Biochemist: The target is a YolD-like family protein from Bacilli: MVNDRGTIKWTSIMMPEHIKLLNDMWEELERKEKPILDDQQKLEIGYKLQCAIKDDLTVEVKYFNDGDYLTAKEKLHMIDRQNIRLCDGREIPFDDVLDVYID
The starting binder is a nanobody: QVQLVESGGGLVQAGGSLRLSCAASGSIGFIISRGWYRQAPGKQRELVAAISLFDGIEYADSVKGRFTLSRDNAKNTVYLQMNSLKPEDTAVYYCNVKNWDSYWGQGTQVTVSS

Folding the sequences together gives this model.
């Protein structure tokens, strides 16, 4: 059982199934909840997105993804009924958008 | 909070026409899209027609050329004009407004007899 330094250190007396259980518990504890935006935040994000499309601007989009907060910085290609589409081909569900910054 | 009031459903013969209306009230804020979905018994809810902020109007292939989505911004109302109705159009039609949340009306029954 050759593992990373942390696993080797504390697994010298543990069974493999116990290691998996502990790792699963740690992952669950680290998961973030999807925040609830208020109406002011939604309006500000909406306005920024309209400006970015109009002026072909680069945006930095903070979004929720399966328990994590991620950031994408790219030119905004379009917004359809469900998604923000970035010029690099990424699609971010609008429901998951947490914040937008414009350079 | 958005509230949606649907009207205009009913029973009509094949080949007939109906006009659905959806009036929105309350604090709506930023809207990405609004439109109509339908659900026939035993089937999943499907898009019928929607207008999106940046992507114009989208129609399901099955209704294109027969149905027309329009809006009256002064009344905050969206209309679905349904012409040349077929028995296959029979379903409960739902108004939808979407931003970060999805808001639905209670649904209006449209029944097309052969």
How does it sit?

Structural biologist: Structures and binding outcomes alike come from computation, not measurement, and numbering runs sequentially along each chain. In CDR1, binder F30 rests on target G46, Q50 and F94, while I32 touches target R81 and F94. In CDR2, L53 and F54 meet target helix residue Q50, with F54 also reaching I53 and I79. Binder E58 forms a salt bridge with target loop residue R81, which binder S33, Y37 and L47 also contact. In CDR3, W100 lies against target L37, K42, I45, F94 and D95, while K98 and D101 pair with target D95 and K42, respectively.

Biochemist: Taking that as the reference, how does L53V affect recognition?

Structural biologist: Recognition is predicted to improve. The shorter valine only grazes target Q50, where leucine packed, and binder F54 gains contact with target F94. Trimming this side chain may let its neighbour settle. This becomes the reference.

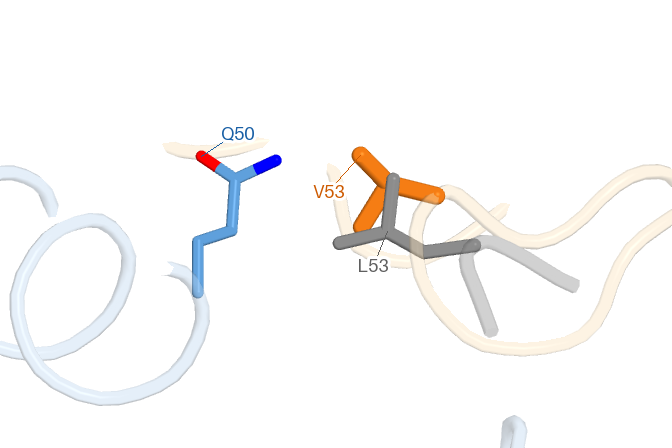
L53V beside target Q50, with the old side chain gray, the new one orange and target residues blue. Here and below, any dashes link polar atoms that lie close in one sampled model; some don't hold up in repeat predictions, and the text doesn't count them.

Biochemist: What does F54V do to complex formation?

Structural biologist: It is predicted to be strongly disfavoured. The ring spanned target L49, Q50, I79 and F94, and with valine no reliable pose emerges. In this setting, valine probably cannot cover that largely hydrophobic patch.

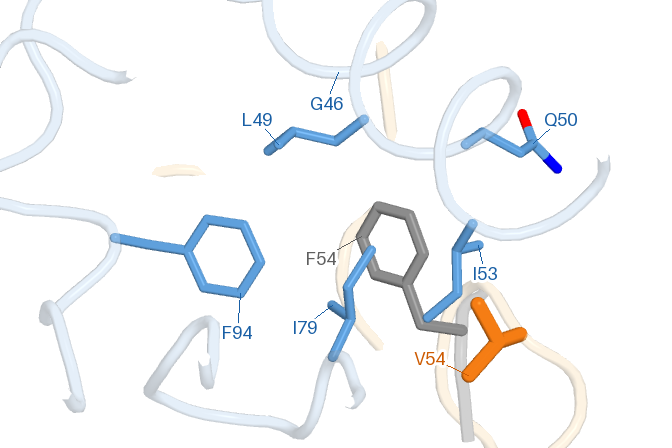
F54V with target L49, Q50, I79 and F94.

Biochemist: Where does G56R land relative to the reference?

Structural biologist: Above it in the predictions, so it takes over. Glycine made no lasting contact, whereas this CDR2 arginine reaches target M78. The pose shifts: binder F30 trades target L43 for L49 and F94, binder I32 trades R81 for I79, and binder F54 leaves L49. The added packing may outweigh the nearby positive charge of target R85.

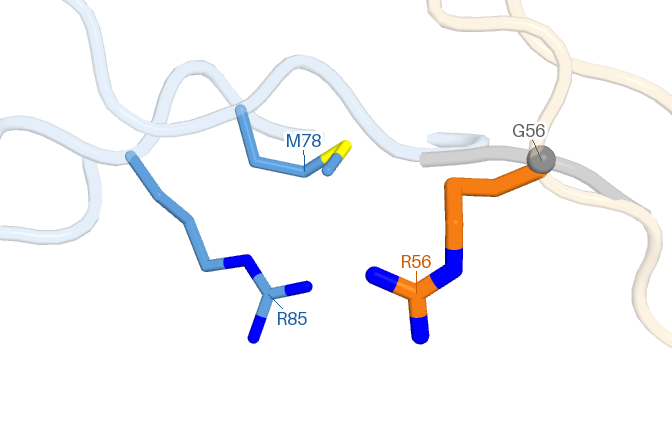
G56R with target M78 and R85, the old binder laid onto the new pose.

Biochemist: Which way does K98R move binding?

Structural biologist: Sharply downward, as modelled. Arginine keeps the salt bridge to target D95 and swaps packing on Q82 for a hydrogen bond to the R81 backbone. Binder I32 slips from target I79 and Q82 to R81, so preserving the charge apparently doesn't preserve the neighbouring fit.

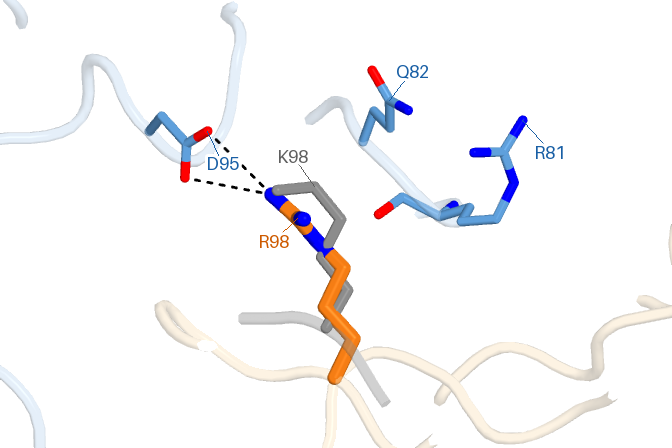
K98R with target R81, Q82 and D95.

Biochemist: And recognition with K98Y?

Structural biologist: It is predicted to suffer badly. Tyrosine leans on target R81 but gives up lysine's salt bridge to D95 and contact with Q82. Binder F30 loses target F94, and binder I32 again loses I79 and Q82, suggesting that both substitutions unsettle CDR1 here.

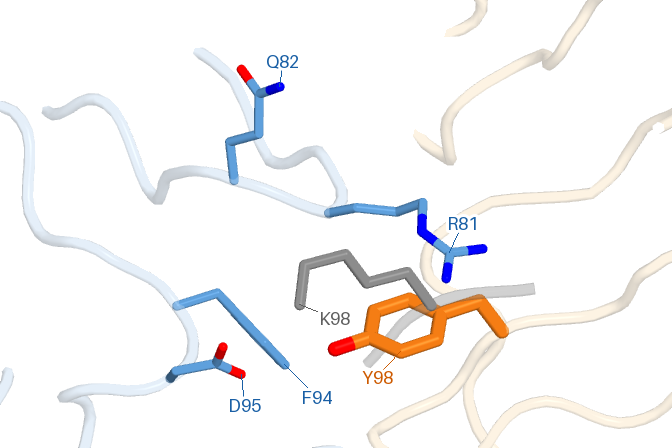
K98Y with target R81, Q82, F94 and D95.

Biochemist: What do you expect of S52L for complex formation?

Structural biologist: It should be heavily disfavoured, and the model finds no convincing arrangement. This CDR2 serine hydrogen-bonded to the target I79 backbone and touched D80. Leucine has no hydroxyl, and its bulk may not fit these surroundings.

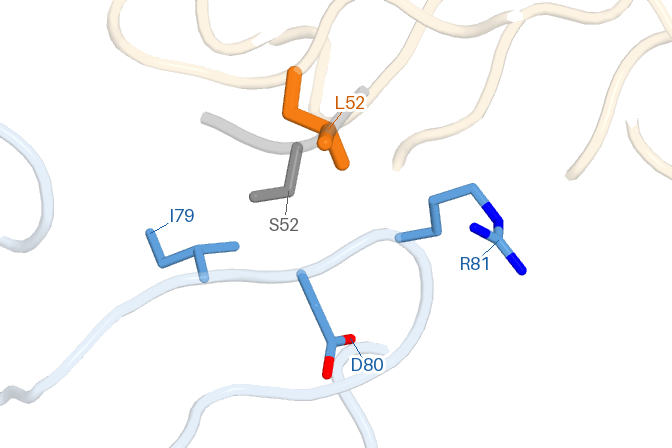
S52L with target I79, D80 and R81.

Biochemist: Where does I28L fall?

Structural biologist: Far below the reference in predicted binding. Neither side chain steadily touches the target, yet binder I32 loses target I79 and Q82, and binder S52 loses its hydrogen bond to I79. An indirect effect on the shape of CDR1 is possible.

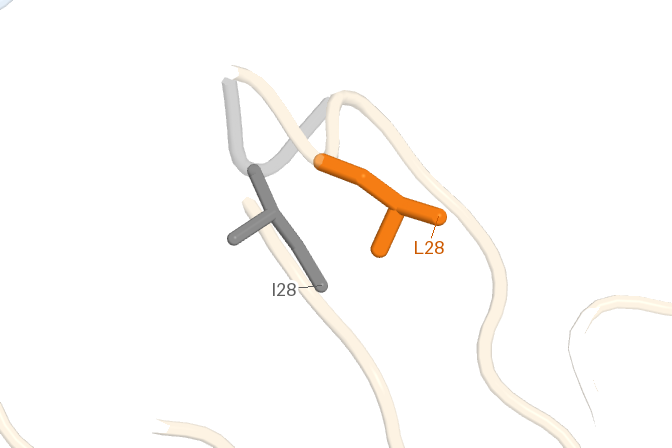
I28L, the old binder laid onto the new pose, with no target residue close enough to draw.

Biochemist: In which direction does S52L+F54A+K98Y take binding?

Structural biologist: Upward, by prediction, making it the new reference. Binder L52 packs on target D80 and R81 in place of serine's hydrogen bond. Binder A54 touches target K54, abandoning the ring's contacts with I53, H77, M78 and I79. Binder Y98 lacks the salt bridge and just brushes target R81, F94 and D95. Binder F30 moves from target L49 and F94 to L43 and Y47, binder V53 gains Q50, and binder I32 loses I79.

S52L and K98Y each fare very poorly alone, so context matters. Removing the ring may permit a seating that accommodates them, but F54A is never tested separately.

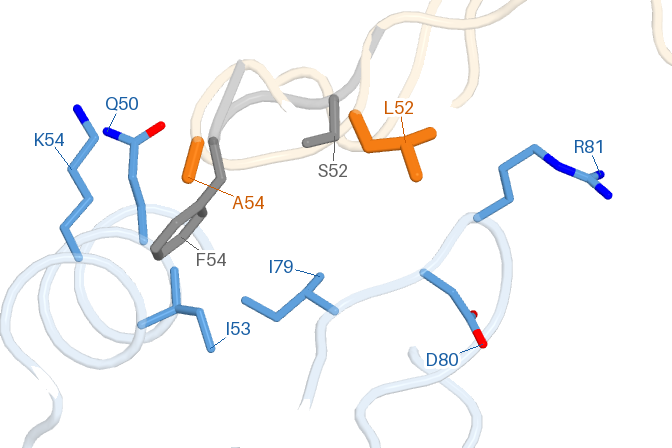
F54A and S52L with target K54, I79, D80 and R81, the old binder laid onto the new pose.

Biochemist: How does A54S affect recognition?

Structural biologist: Predicted recognition drops steeply. The contact moves from target K54 to I53, and binder V53 gains a backbone hydrogen bond to target Q50. Those changes don't readily explain the drop, though sheltering a hydroxyl beside isoleucine could be costly.

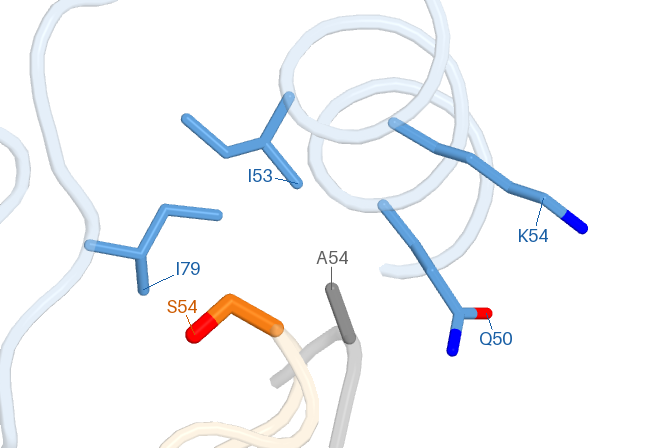
A54S with target Q50, I53, K54 and I79.

Biochemist: What about complex formation with F30D+R56F+W100D?

Structural biologist: Strongly disfavoured in the model, with no dependable pose. Binder F30 covered target L43, G46, Y47 and Q50; binder W100 covered K42, I45 and F94; binder R56 held M78 and the I79 backbone. Aspartates seem ill suited to replace such broad aromatic packing, but the blame can't be apportioned.

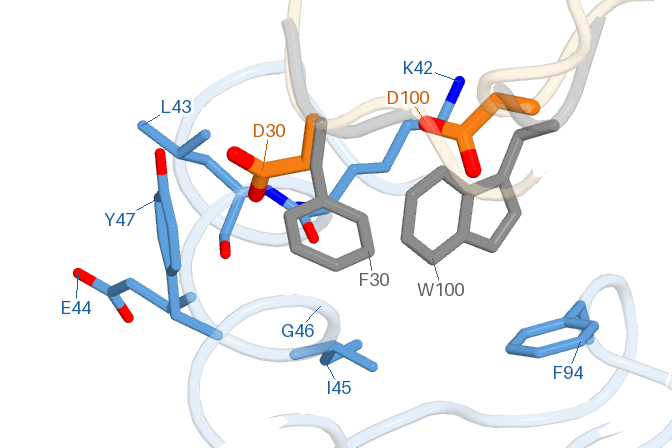
W100D and F30D laid onto the earlier pose, with target K42, L43, I45, Y47 and F94.

Biochemist: Where does I32L land?

Structural biologist: Above the reference, computationally, and it is carried forward. Both isomers pack on target F94, so the contacts don't explain the gain. Leucine's branching may simply suit the ring better.

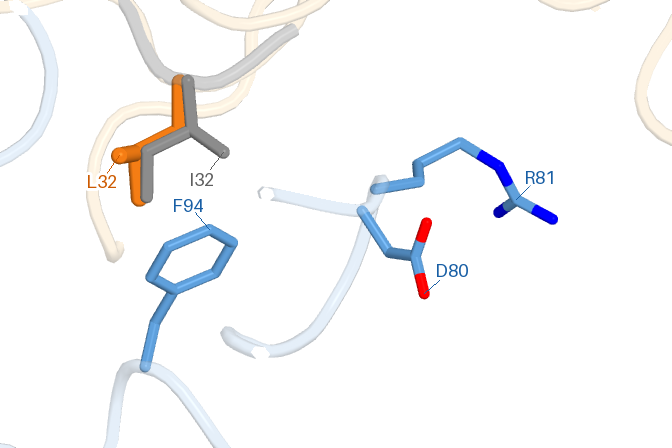
I32L with target D80, R81 and F94.

Biochemist: Which way does binding go with E58W?

Structural biologist: Far downward in the prediction, and no trustworthy complex appears. Glutamate paired with target R81. Tryptophan removes that complementary charge and adds bulk, either of which could matter.

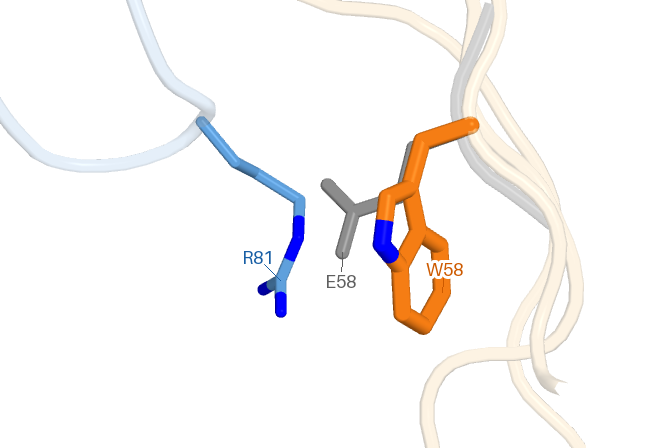
E58W laid onto the earlier pose, with target R81.

Biochemist: How is recognition with L32D+R56H+Y98S?

Structural biologist: It is expected to suffer greatly. Binder D32 lets go of target F94. Binder H56 keeps target M78 but loses arginine's hydrogen bond to the I79 backbone and salt bridge with D80, while binder S98 merely skims R81. Binder F30 and I31 gain helix contacts, but binder L47 and L52 release target R81, and V53 releases Q50. The losses probably add up.

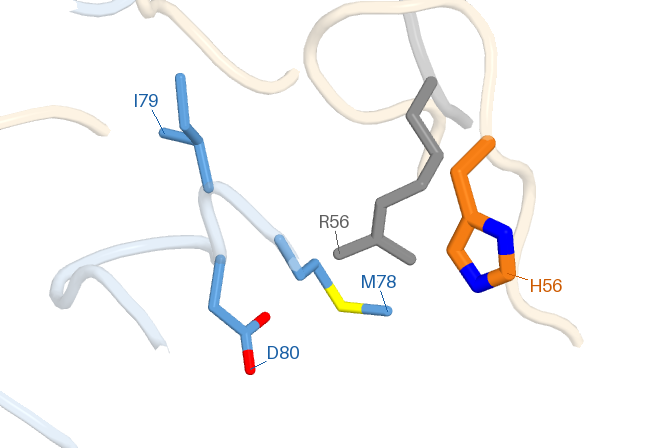
R56H with target M78, I79 and D80.

Biochemist: What does E58Q do to complex formation?

Structural biologist: It is predicted to be much less favourable, with the pose left uncertain. Glutamine is about glutamate's size but neutral, which suggests that the charge facing target R81 is what counts.

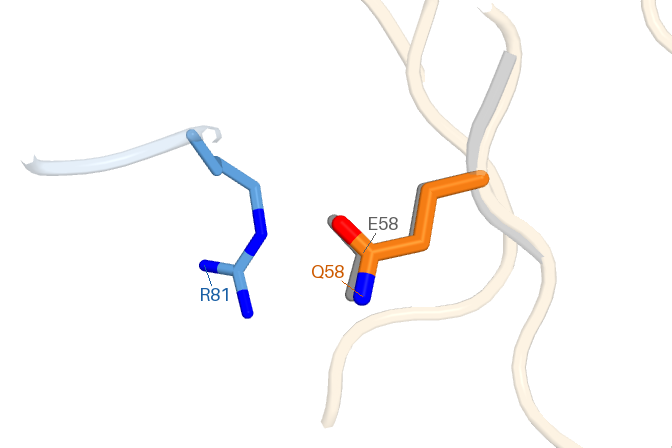
E58Q laid onto the earlier pose, with target R81.

Biochemist: Where does R56I stand against the reference?

Structural biologist: Below it in predicted binding. Isoleucine finds no stable contact, whereas arginine engaged target M78, the I79 backbone and D80. Length and a charged, hydrogen-bonding tip both appear useful here.

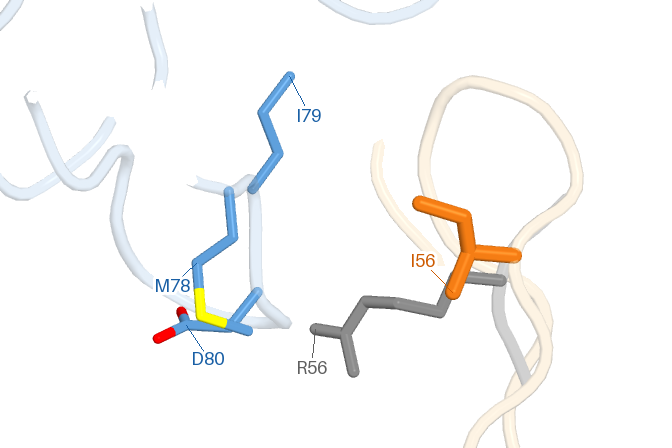
R56I with target M78, I79 and D80.

Biochemist: In which direction does A54W shift binding?

Structural biologist: Steeply downward, as computed, without a credible pose. Alanine sat against target K54, and an indole probably demands more room than this seating offers, although phenylalanine fitted the earlier ones.

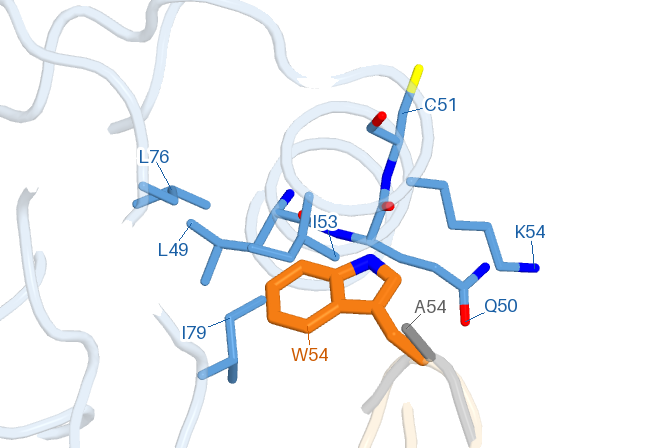
A54W laid onto the earlier pose, with target Q50, I53, K54 and I79.

Biochemist: How does L32F+E58Q+Y98T affect recognition?

Structural biologist: Predicted recognition suffers severely. Binder F32 adds target L49 and I79 to F94, binder S33 gains R81, and binder T98, like the tyrosine, makes only glancing contact. Binder Q58 hydrogen-bonds to target R81 in place of the salt bridge. Given E58Q alone, the lost charge is a likely contributor.

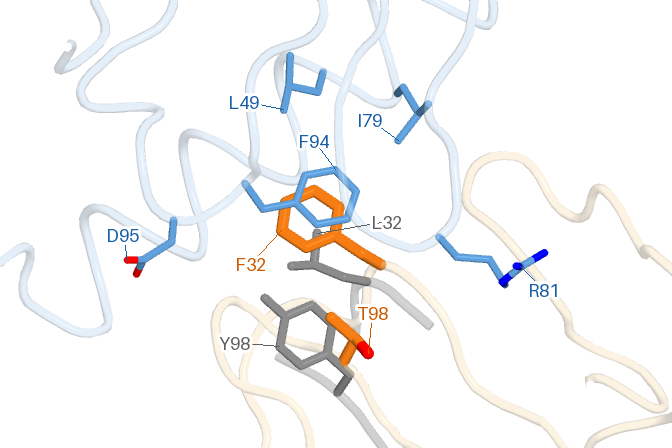
L32F and Y98T with target L49, I79, R81, F94 and D95.

Biochemist: And complex formation with G29V+F30I+R56S?

Structural biologist: Heavily disfavoured by prediction, with no well-defined pose. Binder G29 lay just within reach of target L43, and valine could stiffen CDR1. Isoleucine removes binder F30's ring from the target helix, and serine is probably too short to replace binder R56 at target M78, I79 and D80. Their effects can't be separated.

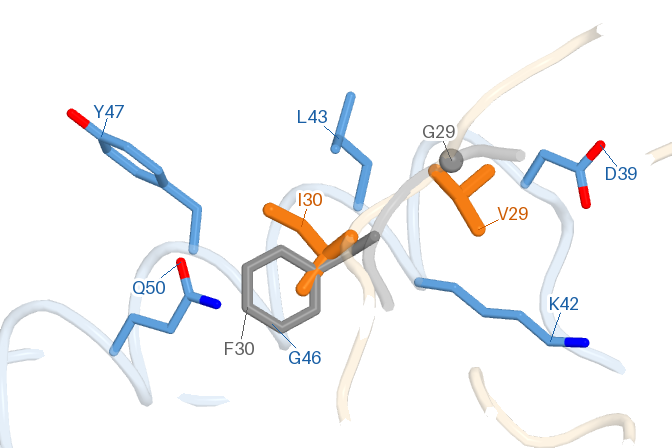
F30I and G29V with target L43, G46, Y47 and Q50.

Biochemist: Where does F30L land?

Structural biologist: Far below the reference in the model, which cannot place it reliably. Phenylalanine lay across target L43, G46, Y47 and Q50. Glycine leaves an open patch on a helix, and a flat ring plausibly covers it better than branched leucine.

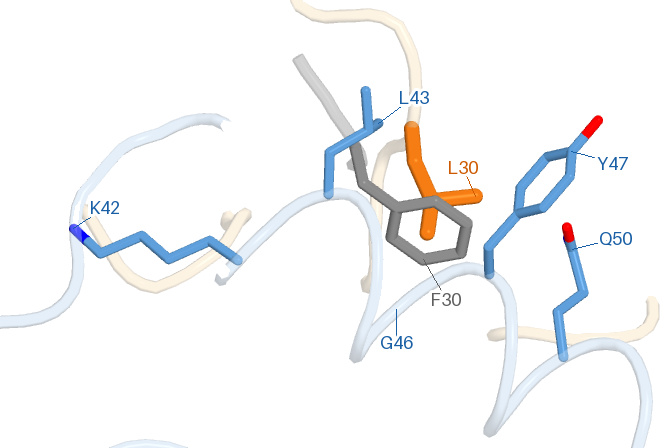
F30L with target L43, G46, Y47 and Q50.

Biochemist: Which design comes out best overall?

Structural biologist: The one carrying I32L+S52L+L53V+F54A+G56R+K98Y. Its predicted binding is far better than the start's, and its interface is modelled with confidence. Its sequence is: QVQLVESGGGLVQAGGSLRLSCAASGSIGFILSRGWYRQAPGKQRELVAAILVADRIEYADSVKGRFTLSRDNAKNTVYLQMNSLKPEDTAVYYCNVYNWDSYWGQGTQVTVSS

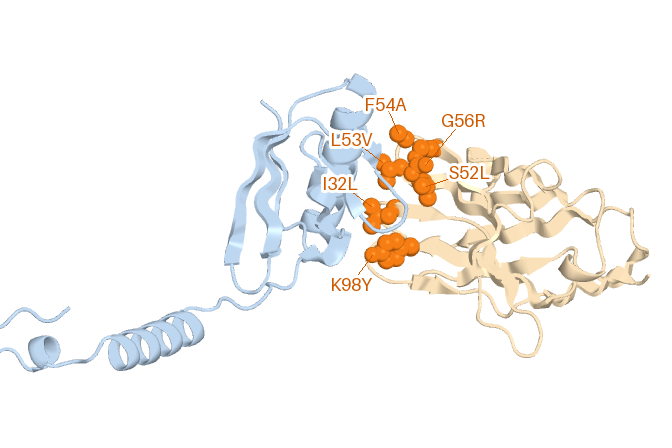
The final complex, target pale blue and binder pale orange, with side chains that differ from the start as orange spheres.

Biochemist: So what does this target want from a binder?

Structural biologist: The predictions favour an aromatic ring at binder position 30, over target G46 and Y47, and leucine at 32 against target F94. Binder W100 also covers target K42, I45 and F94, though it is never changed alone. They favour opposite charges along the target loop: binder E58 facing R81, supported by Y37 and L47, and binder R56 reaching M78, I79 and D80. Near target Q50 and K54, they prefer compact, nonpolar V53 and A54 in the binder, with A54 supported only alongside L52 and Y98.

They argue against neutralising binder E58, shortening R56, removing the ring at 30, or putting serine or tryptophan at 54 in this seating. They also caution against assuming that a conservative mutation is harmless, even at binder I28 away from the contacts, or that a mutation behaves alone as it does in combination.